An exposed tryptophan on a β-sheet is the landmark of this site on CyaY, an iron-sulfur cluster assembly protein from Gammaproteobacteria. Around it lie a short helix carrying a proline and a leucine, and a loop of charged and polar residues. The binder is an antibody Fv. Every structure and outcome described here is computed, and none has been measured.

Target: MKDHEYHALVDAFFQYVEDTIDESYPDIDCERAGGILTLVFENKTKVILNKQEPLHQIWVATRENGYHFELQGEQWTDNRFGLEIKALLGKACSDQSGEPVTFP

Starting design: VH: EVQLVQSGAEVKKPGSSVKVSCKASGYTFTSYYMHWVRQAPGQGLEWIGEIVPKKDYTKYNQKFKDRATLTVDKSTSTAYMELSSLRSEDTAVYYCARLPHYDKVDDEDVWGQGTLVTVSS VL: DIQMTQSPSSVSASVGDRVTITCKASQSINKYLAWYQQKPGKSPKLLIYKVGNLQSGVPSRFSDSGSGTDFTLTISSLQPEDFATYFCQQVVIPPATFGGGTKVEIK

Predicted complex (target, then binder):
Amino acid sequence: MKDHEYHALVDAFFQYVEDTIDESYPDIDCERAGGILTLVFENKTKVILNKQEPLHQIWVATRENGYHFELQGEQWTDNRFGLEIKALLGKACSDQSGEPVTFP
Amino acid sequence: EVQLVQSGAEVKKPGSSVKVSCKASGYTFTSYYMHWVRQAPGQGLEWIGEIVPKKDYTKYNQKFKDRATLTVDKSTSTAYMELSSLRSEDTAVYYCARLPHYDKVDDEDVWGQGTLVTVSS
Amino acid sequence: DIQMTQSPSSVSASVGDRVTITCKASQSINKYLAWYQQKPGKSPKLLIYKVGNLQSGVPSRFSDSGSGTDFTLTISSLQPEDFATYFCQQVVIPPATFGGGTKVEIK
């Protein structure tokens, strides 16, 4: 995968996450800057998504844990636990907001 | 047996440049970020920047962006930090390090022994 | 950039004393804080990573607490080998930033 293809995929995914939050979860704030997407919850905890271009990964820091996602086929999966990124984000956002959150 | 071994102390004049080396052993050099941190005498730690050896990708503390250059030689597993336009306030011990990140993958830190750079007229 | 404010800058203490060091982040960093010990003439050594995770070989008298912006390192009963400088570091958003350090000195 070339670097420009990586950026196109990740930028589209970050936009999808932002759009989902903005449309359905108004109590969660999105902040985007410099390859980092930060979700800020009412309890002031964060979920941080960070581009890792040199590794072609997405790194995610939740309240409790960090994850490194690699593209396997058409899905971003964590290289240690095998978790799919939308499932992980849904769980973390649900835990940190106190309301059910999903990324279909 | 993971080790980072740095080049020896240097004495430099203001306006000159210094290049500090850091040779890695005991781990897969291309799989980890290499960080550079300095410590002025009696002072705290100041992050200079990071490099990903696999791609020579760098990120710098804004304070050093115009004067610092981080490079690697993958064939010798060696990282380099060059600092130009030296001034007396650049007198410090310079460290290379493998630092923890926000997940558990890199739980173990590894530091070089430090390189004293003295800038004096 | 995330600023890390550490206090006090130094503390004089006796063997057996309880020592508390605080670290404040300019914005929430969840639990992504590291604590380091540095002895004179030596490189820093990681003690605790991600609040509550002591590194292998670190004595149980070292503990930390906090979440968000306010963090504390505690040495429950100071030992002779604990006289050193201690640093916090946020480990979540580049650039990596360190607190100014706390020198723990013998009284």
């Amino acid at each position: 995968m070339k670097d420009h293809e990586y950026h196109a995929l990740v930028d589209a995914f970050f936009q999808y996450v932002e759009d989902t939050i903005d449309e359905s979860y108004p109590d969660i704030d999105c902040e985007r800057a410099g390859g980092i997407l930060t979700l800020v919850f009412e309890n002031k905890t964060k979920v941080i998504l960070n581009k890792q271009e040199p590794l072609h990964q997405i790194w995610v820091a939740t309240r409790e844990n960090g994850y490194h996602f690699e593209l396997q086929g058409e899905q971003w999966t964590d290289n240690r636990f095998g978790l799919e990124i939308k499932a992980l984000l849904g769980k973390a956002c649900s835990d940190q907001s106190g309301e059910p959150v999903t990324f279909p | 047996e993971v080790q980072l071994v740095q080049s020896g102390a240097e004495v430099k004049k203001p306006g000159s440049s210094v290049k500090v080396s850091c040779k890695a052993s005991g781990y897969t050099f291309t799989s980890y970020y290499m960080h550079w941190v300095r410590q002025a005498p009696g002072q705290g730690l100041e992050w200079i920047g990071e490099i990903v050896p696999k791609k020579d990708y760098t990120k710098y503390n804004q304070k050093f962006k115009d004067r610092a250059t981080l490079t690697v030689d993958k064939s010798t597993s060696t990282a380099y930090m060059e600092l130009s336009s030296l001034r007396s306030e650049d007198t410090a011990v310079y460290y290379c390090a493998r630092l923890p990140h926000y997940d558990k993958v890199d739980d173990e830190d590894v530091w070089g022994q430090g390189t004293l750079v003295t800038v004096s007229s | 950039d995330i600023q890390m404010t550490q206090s006090p800058s130094s503390v004089s203490a006796s063997v057996g004393d309880r020592v508390t060091i605080t670290c404040k982040a300019s914005q929430s960093i969840n639990k992504y804080l590291a604590w380091y010990q540095q002895k004179p003439g030596k490189s820093p050594k990681l003690l605790i990573y991600k609040v509550g995770n002591l590194q292998s070989g670190v004595p149980s008298r070292f503990s930390d607490s906090g979440s968000g912006t306010d963090f504390t390192l505690t040495i429950s009963s100071l030992q002779p080998e604990d006289f050193a400088t201690y640093f916090c570091q946020q480990v979540v958003i580049p650039p990596a930033t360190f607190g100014g350090g706390t020198k723990v000195e013998i009284k």

Antibody residues carry H: for the heavy chain or L: for the light chain, and residues without a prefix belong to the target. Numbering is sequential along each chain.

At the start, CDR-H2 lies against Pro54 in the helix, CDR-H3 covers Trp59 and the neighbouring strand, and CDR-L1 reaches Lys46 and the loop from Thr62 to Asn65. Each new design is made from the best design so far and compared with it.

## Design 1: H:Val52Tyr

H:Val52Tyr, in CDR-H2, is far superior by the score and is carried forward. Valine touches only Pro54, whereas tyrosine reaches both Pro54 and Leu55, and nearby H:Tyr57 now rests against Glu53. The larger ring probably covers more of the helix's nonpolar surface. That appears to outweigh the loss of H:Tyr102's contact with Val60 and L:Lys50's hydrogen bond to Asn65.

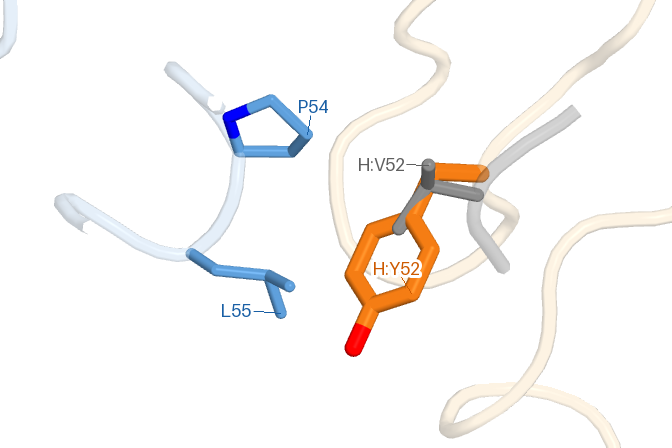
H:Val52Tyr beside Pro54 and Leu55, with the old side chain in gray, the new one in orange and target residues in blue. Dashes in these pictures mark polar contacts in a single prediction; a bond that most other predictions lack is treated as absent in the text.

## Design 2: H:Tyr33Phe

H:Tyr33Phe, in CDR-H1, is superior by the score and is kept. Removing the hydroxyl gives up a hydrogen bond to Gln52, but the ring now lies against Pro54, and L:Lys50 regains its bond to Asn65. An interface hydrogen bond has to repay the cost of stripping water from both partners, so a plain ring beside the proline may be the better bargain.

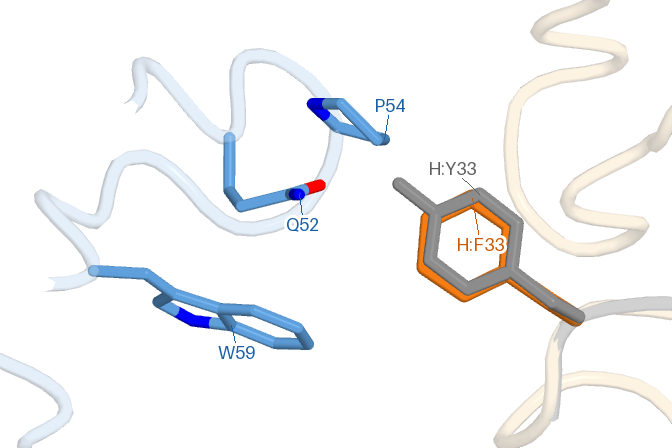
H:Tyr33Phe with Gln52, Pro54 and Trp59.

## Design 3: H:Tyr102Lys

With H:Tyr102Lys in CDR-H3, the design is far inferior by the score. Tyrosine sits on Trp59, Ala61 and Gly66, while the lysine version cannot be placed reliably on the target at all. A flexible, charged side chain is presumably a poor substitute for a ring on this largely nonpolar patch.

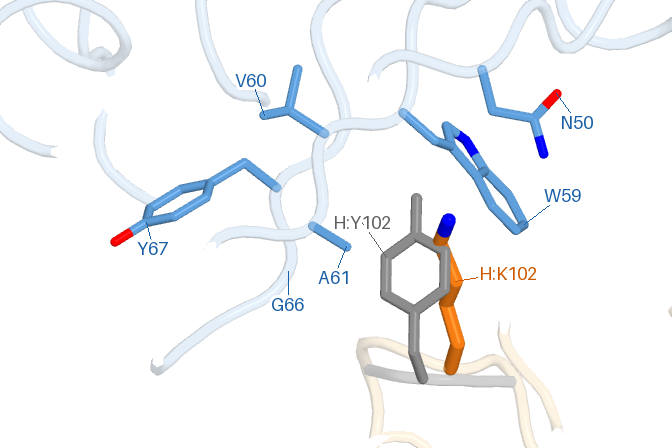
H:Tyr102Lys laid onto the earlier design's pose, near Trp59, Ala61 and Gly66.

## Design 4: H:Glu108Phe

H:Glu108Phe leaves the score about level and is not adopted. Although the position is in CDR-H3, neither side chain makes a lasting contact with the target, which is probably why so large a chemical change matters so little.

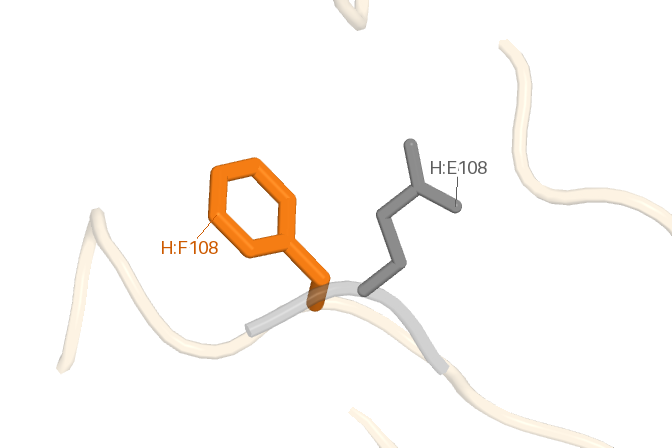
H:Glu108Phe, with no target residue close enough to be drawn.

## Design 5: H:Tyr102Phe and L:Ser28Val

Together, H:Tyr102Phe and L:Ser28Val are superior by the score, and both go forward. Phenylalanine keeps the ring on Trp59, Ala61 and Gly66 and adds Val60. In CDR-L1, valine trades serine's hydrogen bond to the Lys44 backbone for packing against that residue, while retaining the packing and main-chain hydrogen bond with Lys46.

Both changes remove a hydroxyl beside nonpolar surface, if we count the long hydrocarbon stems of the lysines. Since they arrive together, neither can be given the credit.

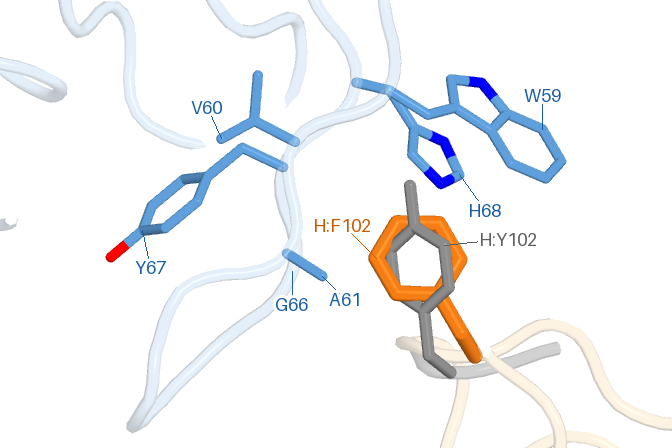
H:Tyr102Phe with Trp59, Val60, Ala61 and Gly66.

## Design 6: H:Tyr57Phe

By the score, H:Tyr57Phe is roughly equivalent to the best design so far, so tyrosine stays. Either ring at this CDR-H2 position leans on Glu53 and Pro54, suggesting that the hydroxyl contributes little.

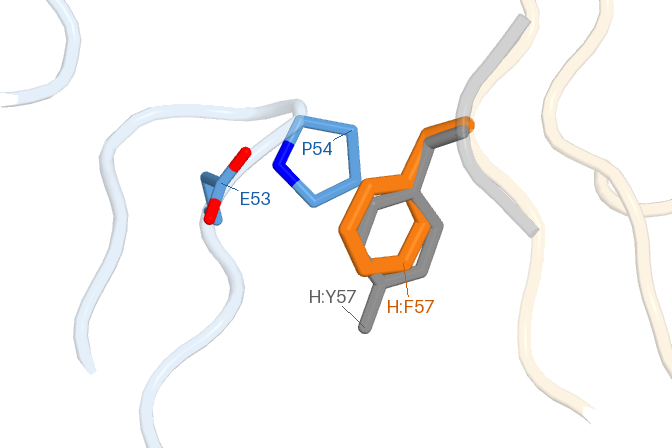
H:Tyr57Phe next to Glu53 and Pro54.

## Design 7: L:Asn30Tyr

L:Asn30Tyr, in CDR-L1, proves far inferior by the score. Asparagine bridges the backbones of Lys46 and Thr62 with hydrogen bonds and touches Arg63. Tyrosine packs against all of these but loses the bond to Thr62.

The neighbours are affected too. L:Val28 lets go of Lys46, L:Lys31 loses its salt bridge to Glu64, and L:Lys50 ends up near the similarly charged Arg80. Although L:Tyr32 gains a bond to the Gly66 backbone, the bulky ring seems to unsettle a loop that fits well around a small amide.

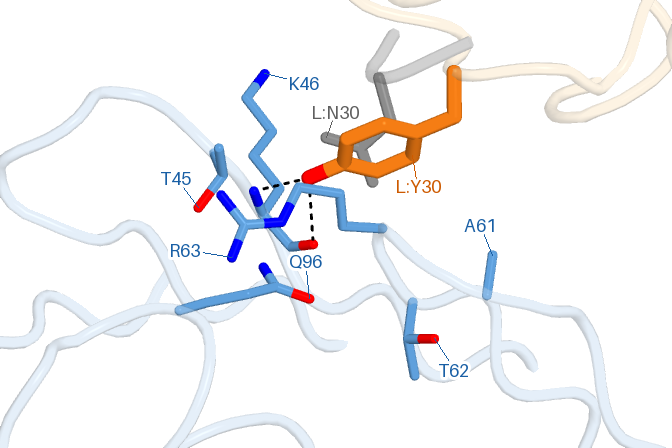
L:Asn30Tyr among Lys46, Thr62 and Arg63.

## Design 8: H:His101Glu

The CDR-H3 change H:His101Glu is superior by the score and is retained. Both side chains rest against Trp59, so the position's own contacts do not explain the result.

The differences come further along the loop. The H:Phe102 backbone now hydrogen bonds to His68, H:Asp103 leaves His68 and bonds to the Gly66 backbone, and H:Lys104 settles against His68. Glutamate may therefore help indirectly, by favoring a better seating of CDR-H3 along this strand.

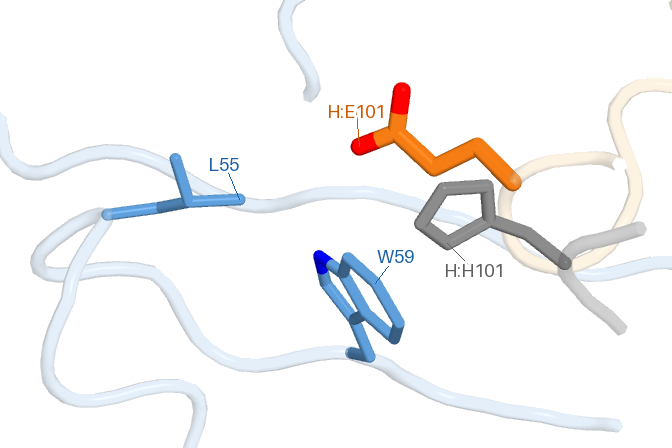
H:His101Glu with Leu55 and Trp59.

## Design 9: H:Tyr57Pro and L:Tyr32Pro

The pair H:Tyr57Pro and L:Tyr32Pro is far inferior by the score, and no dependable model of the complex emerges. Beforehand, H:Tyr57 covers Glu53 and Pro54, while L:Tyr32 in CDR-L1 touches Ala61 and hydrogen bonds to the backbones of Thr62 and Asn65. Proline has neither an aromatic ring nor a hydroxyl, and it restricts the backbone, so either loop could be disrupted. This design alone cannot divide the blame.

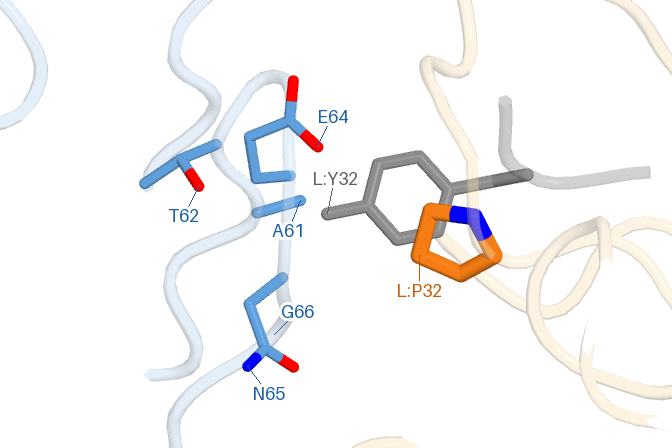
L:Tyr32Pro with Ala61, Thr62 and Asn65.

## Design 10: L:Lys31Gly

L:Lys31Gly makes the design far inferior by the score. This CDR-L1 lysine forms a salt bridge with Glu64, whereas glycine has no stable contact, and L:Lys50 also loses its bond to the Glu64 backbone. The missing charge pair is the likely cause, perhaps compounded by glycine's flexibility.

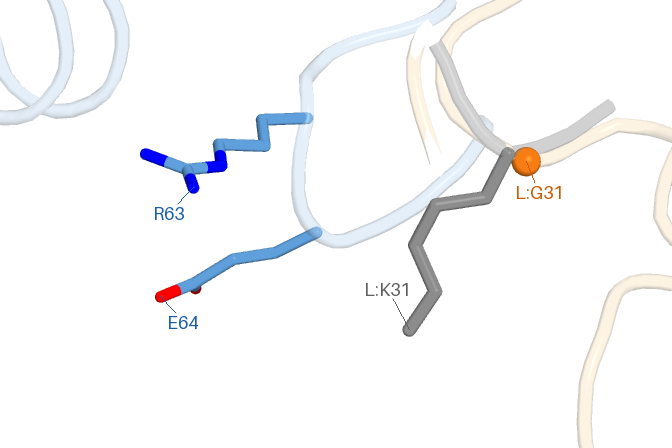
L:Lys31Gly near Arg63 and Glu64.

## Design 11: H:Asp103Ser

H:Asp103Ser, in CDR-H3, is far inferior by the score. Serine keeps the main-chain bond to Arg80 and the packing against Gly66, and it adds contact with Tyr67 and a hydrogen bond to His68. However, aspartate's bond to the Gly66 backbone disappears, as do the links from H:Phe102 and H:Lys104 to His68 and from L:Lys50 to Glu64. Aspartate seems to support an arrangement of the whole loop that is worth more than serine's new local contacts.

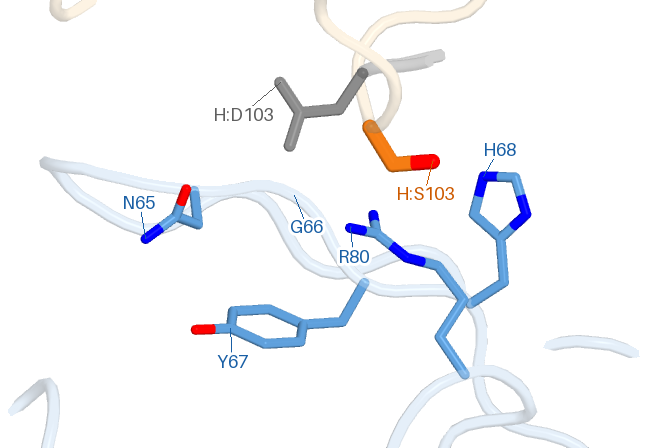
H:Asp103Ser with Gly66, Tyr67, His68 and Arg80.

## Design 12: H:Phe102Val

By the score, H:Phe102Val is far inferior to the best design so far. Phenylalanine spans Trp59, Val60, Ala61 and Gly66, but valine reaches only Trp59. The main-chain bond to His68 goes, along with H:Asp103's bond to Gly66 and H:Lys104's contact with His68. Being hydrophobic is evidently not enough here. Alanine and glycine leave a low, open surface that probably takes a broad ring to cover.

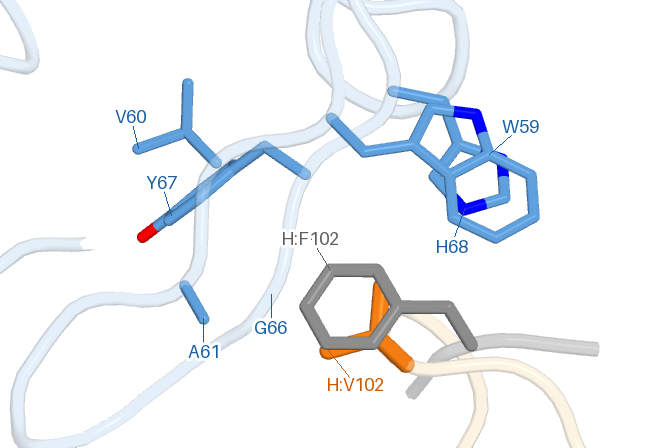
H:Phe102Val with Trp59, Val60, Ala61, Gly66 and His68.

## Design 13: L:Gln27Trp

L:Gln27Trp, in CDR-L1, comes out far inferior by the score. Glutamine only grazes Lys46, while tryptophan lies across Thr38, Lys46 and Ile48, and L:Ile93 picks up Ile36. In exchange, L:Val28 loses its main-chain bond to Lys46 and L:Val92 comes off Ile48. The indole appears to win its place by displacing more useful interactions.

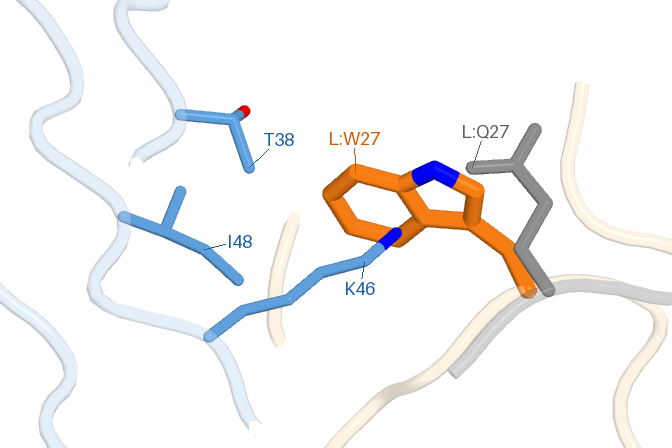
L:Gln27Trp beside Thr38, Lys46 and Ile48.

## Design 14: H:Tyr57Trp and H:Phe102Tyr

Combining H:Tyr57Trp with H:Phe102Tyr gives a design that is far inferior by the score. Tryptophan maintains the packing against Glu53 and Pro54 and adds a hydrogen bond to Glu53, but H:Phe33 loses touch with Pro54. In CDR-H3, tyrosine gives up Val60 and the main-chain bond to His68, and H:Asp103's bond to Gly66 and H:Lys104's contact with His68 also go. Crowding at the helix, an awkward hydroxyl on the sheet, or both could be responsible.

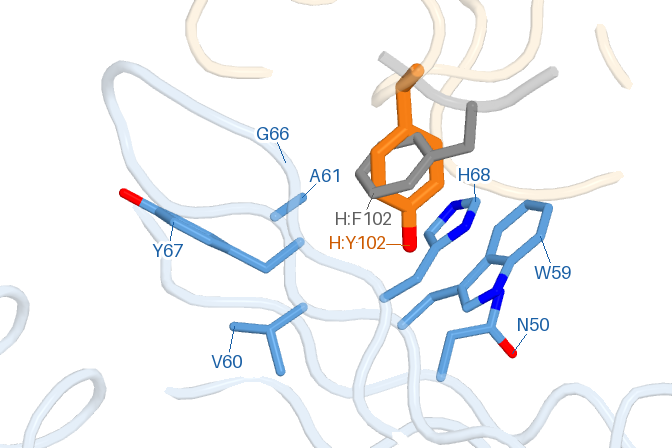
H:Phe102Tyr with Asn50, Trp59, Val60, Ala61 and His68.

## Design 15: L:Asn30Tyr

L:Asn30Tyr, now on a background containing H:Glu101, is again far inferior by the score. Tyrosine keeps the bond to the Lys46 backbone, touches Thr45 and hydrogen bonds to Gln96. It still lacks asparagine's bond to the Thr62 backbone, and L:Val28 loses contact with both Lys44 and Lys46. Similar losses on both backgrounds strengthen the inference that the ring is too large for this spot.

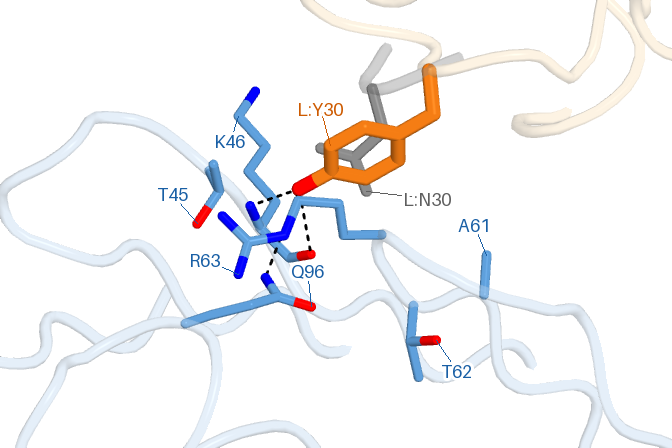
L:Asn30Tyr with Thr45, Lys46, Thr62, Arg63 and Gln96.

## Design 16: L:Val92Leu

L:Val92Leu, in CDR-L3, is far inferior by the score. Both residues touch Ile48 and nothing else is gained or lost, so the contacts offer no explanation. Valine's shorter, β-branched shape may suit the space or the loop's conformation better, but that is a guess.

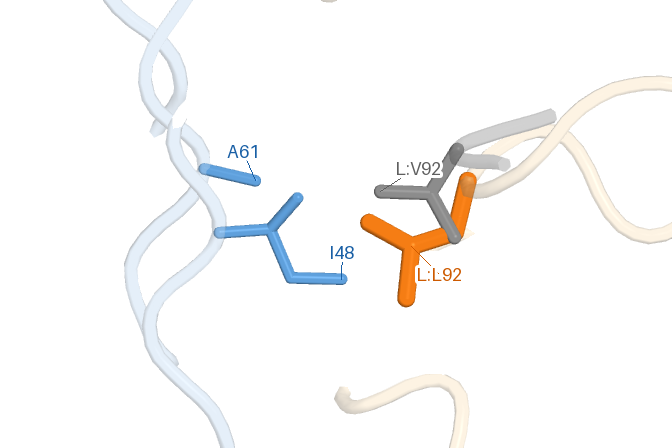
L:Val92Leu near Ile48 and Ala61.

## Design 17: H:Phe102Tyr and L:Val92Leu

With both H:Phe102Tyr and L:Val92Leu, the design is far inferior by the score. Tyrosine stays on Trp59, Val60 and Ala61 but loses Gly66 and the main-chain bond to His68, while leucine meets Ile48 as valine does. The leucine change is very costly by itself, so this result says little about the added hydroxyl.

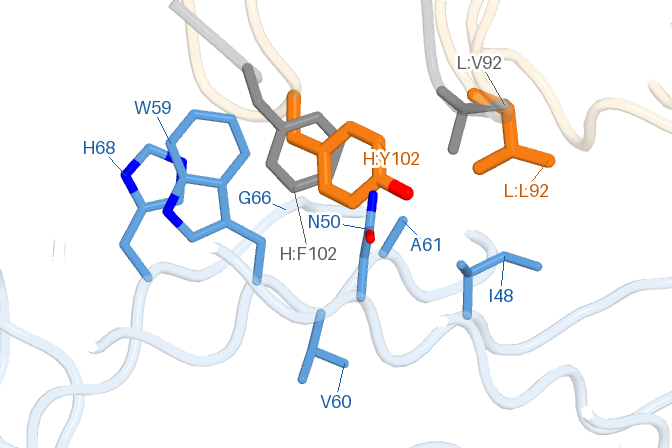
H:Phe102Tyr and L:Val92Leu with Ile48, Trp59, Ala61, Gly66 and His68.

## Design 18: H:Tyr57Pro

On its own, H:Tyr57Pro is inferior by the score. Proline keeps the contact with Pro54 but not with Glu53, presumably because it lacks the reach of an aromatic ring. The setback is smaller than in design 9, which suggests that L:Tyr32Pro adds to the damage there.

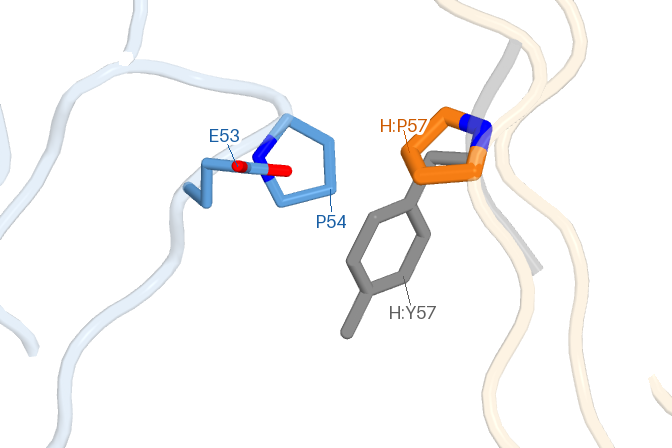
H:Tyr57Pro beside Glu53 and Pro54.

## The best design overall

Design 8 ranks highest, carrying H:Tyr33Phe, H:Val52Tyr, H:His101Glu, H:Tyr102Phe and L:Ser28Val. It is far superior to the start by the score, and its interface is predicted with confidence.

Final design: VH: EVQLVQSGAEVKKPGSSVKVSCKASGYTFTSYFMHWVRQAPGQGLEWIGEIYPKKDYTKYNQKFKDRATLTVDKSTSTAYMELSSLRSEDTAVYYCARLPEFDKVDDEDVWGQGTLVTVSS VL: DIQMTQSPSSVSASVGDRVTITCKASQVINKYLAWYQQKPGKSPKLLIYKVGNLQSGVPSRFSDSGSGTDFTLTISSLQPEDFATYFCQQVVIPPATFGGGTKVEIK

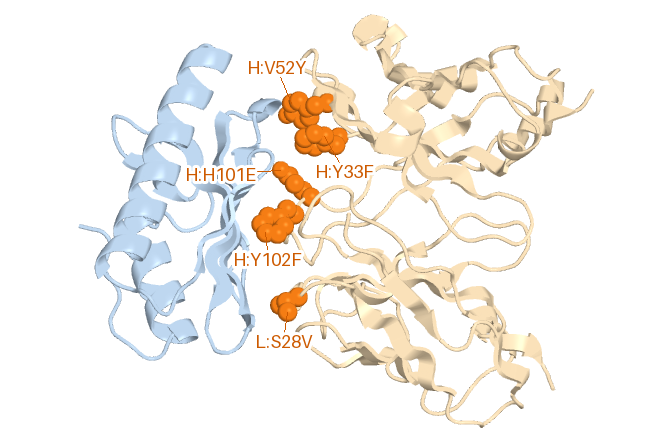
The whole final complex, with the target in pale blue, the binder in pale orange and side chains that differ from the start as orange spheres.

## What this target wants

At the helix, the predictions favor aromatic rings around Pro54: H:Phe33, H:Tyr52 reaching on to Leu55, and either tyrosine or phenylalanine at H:57. On the sheet beside Trp59, they favor a ring at H:102, where lysine and valine both fare badly. The best design has phenylalanine there, though it is never compared with tyrosine as a single change. The flanking H:Glu101 and H:Asp103 appear to seat the loop against Gly66 and His68.

On the light chain, the predictions favor close fit and specific polar partners. L:Asn30 and L:Tyr32 hydrogen bond to the target's backbone, and L:Lys31 supplies a positive charge opposite Glu64. Compact nonpolar residues complete the surface, with L:Val28 against Lys44 and Lys46, and L:Val92 and L:Ile93 against Ile48.

The changes to avoid, on these predictions, are extra bulk at L:27, L:30 or L:92, removal of L:Lys31 or H:Asp103, and proline in place of the contacting tyrosines. Be wary, too, of a side chain that gains contacts while pulling its neighbours off Lys46 or His68.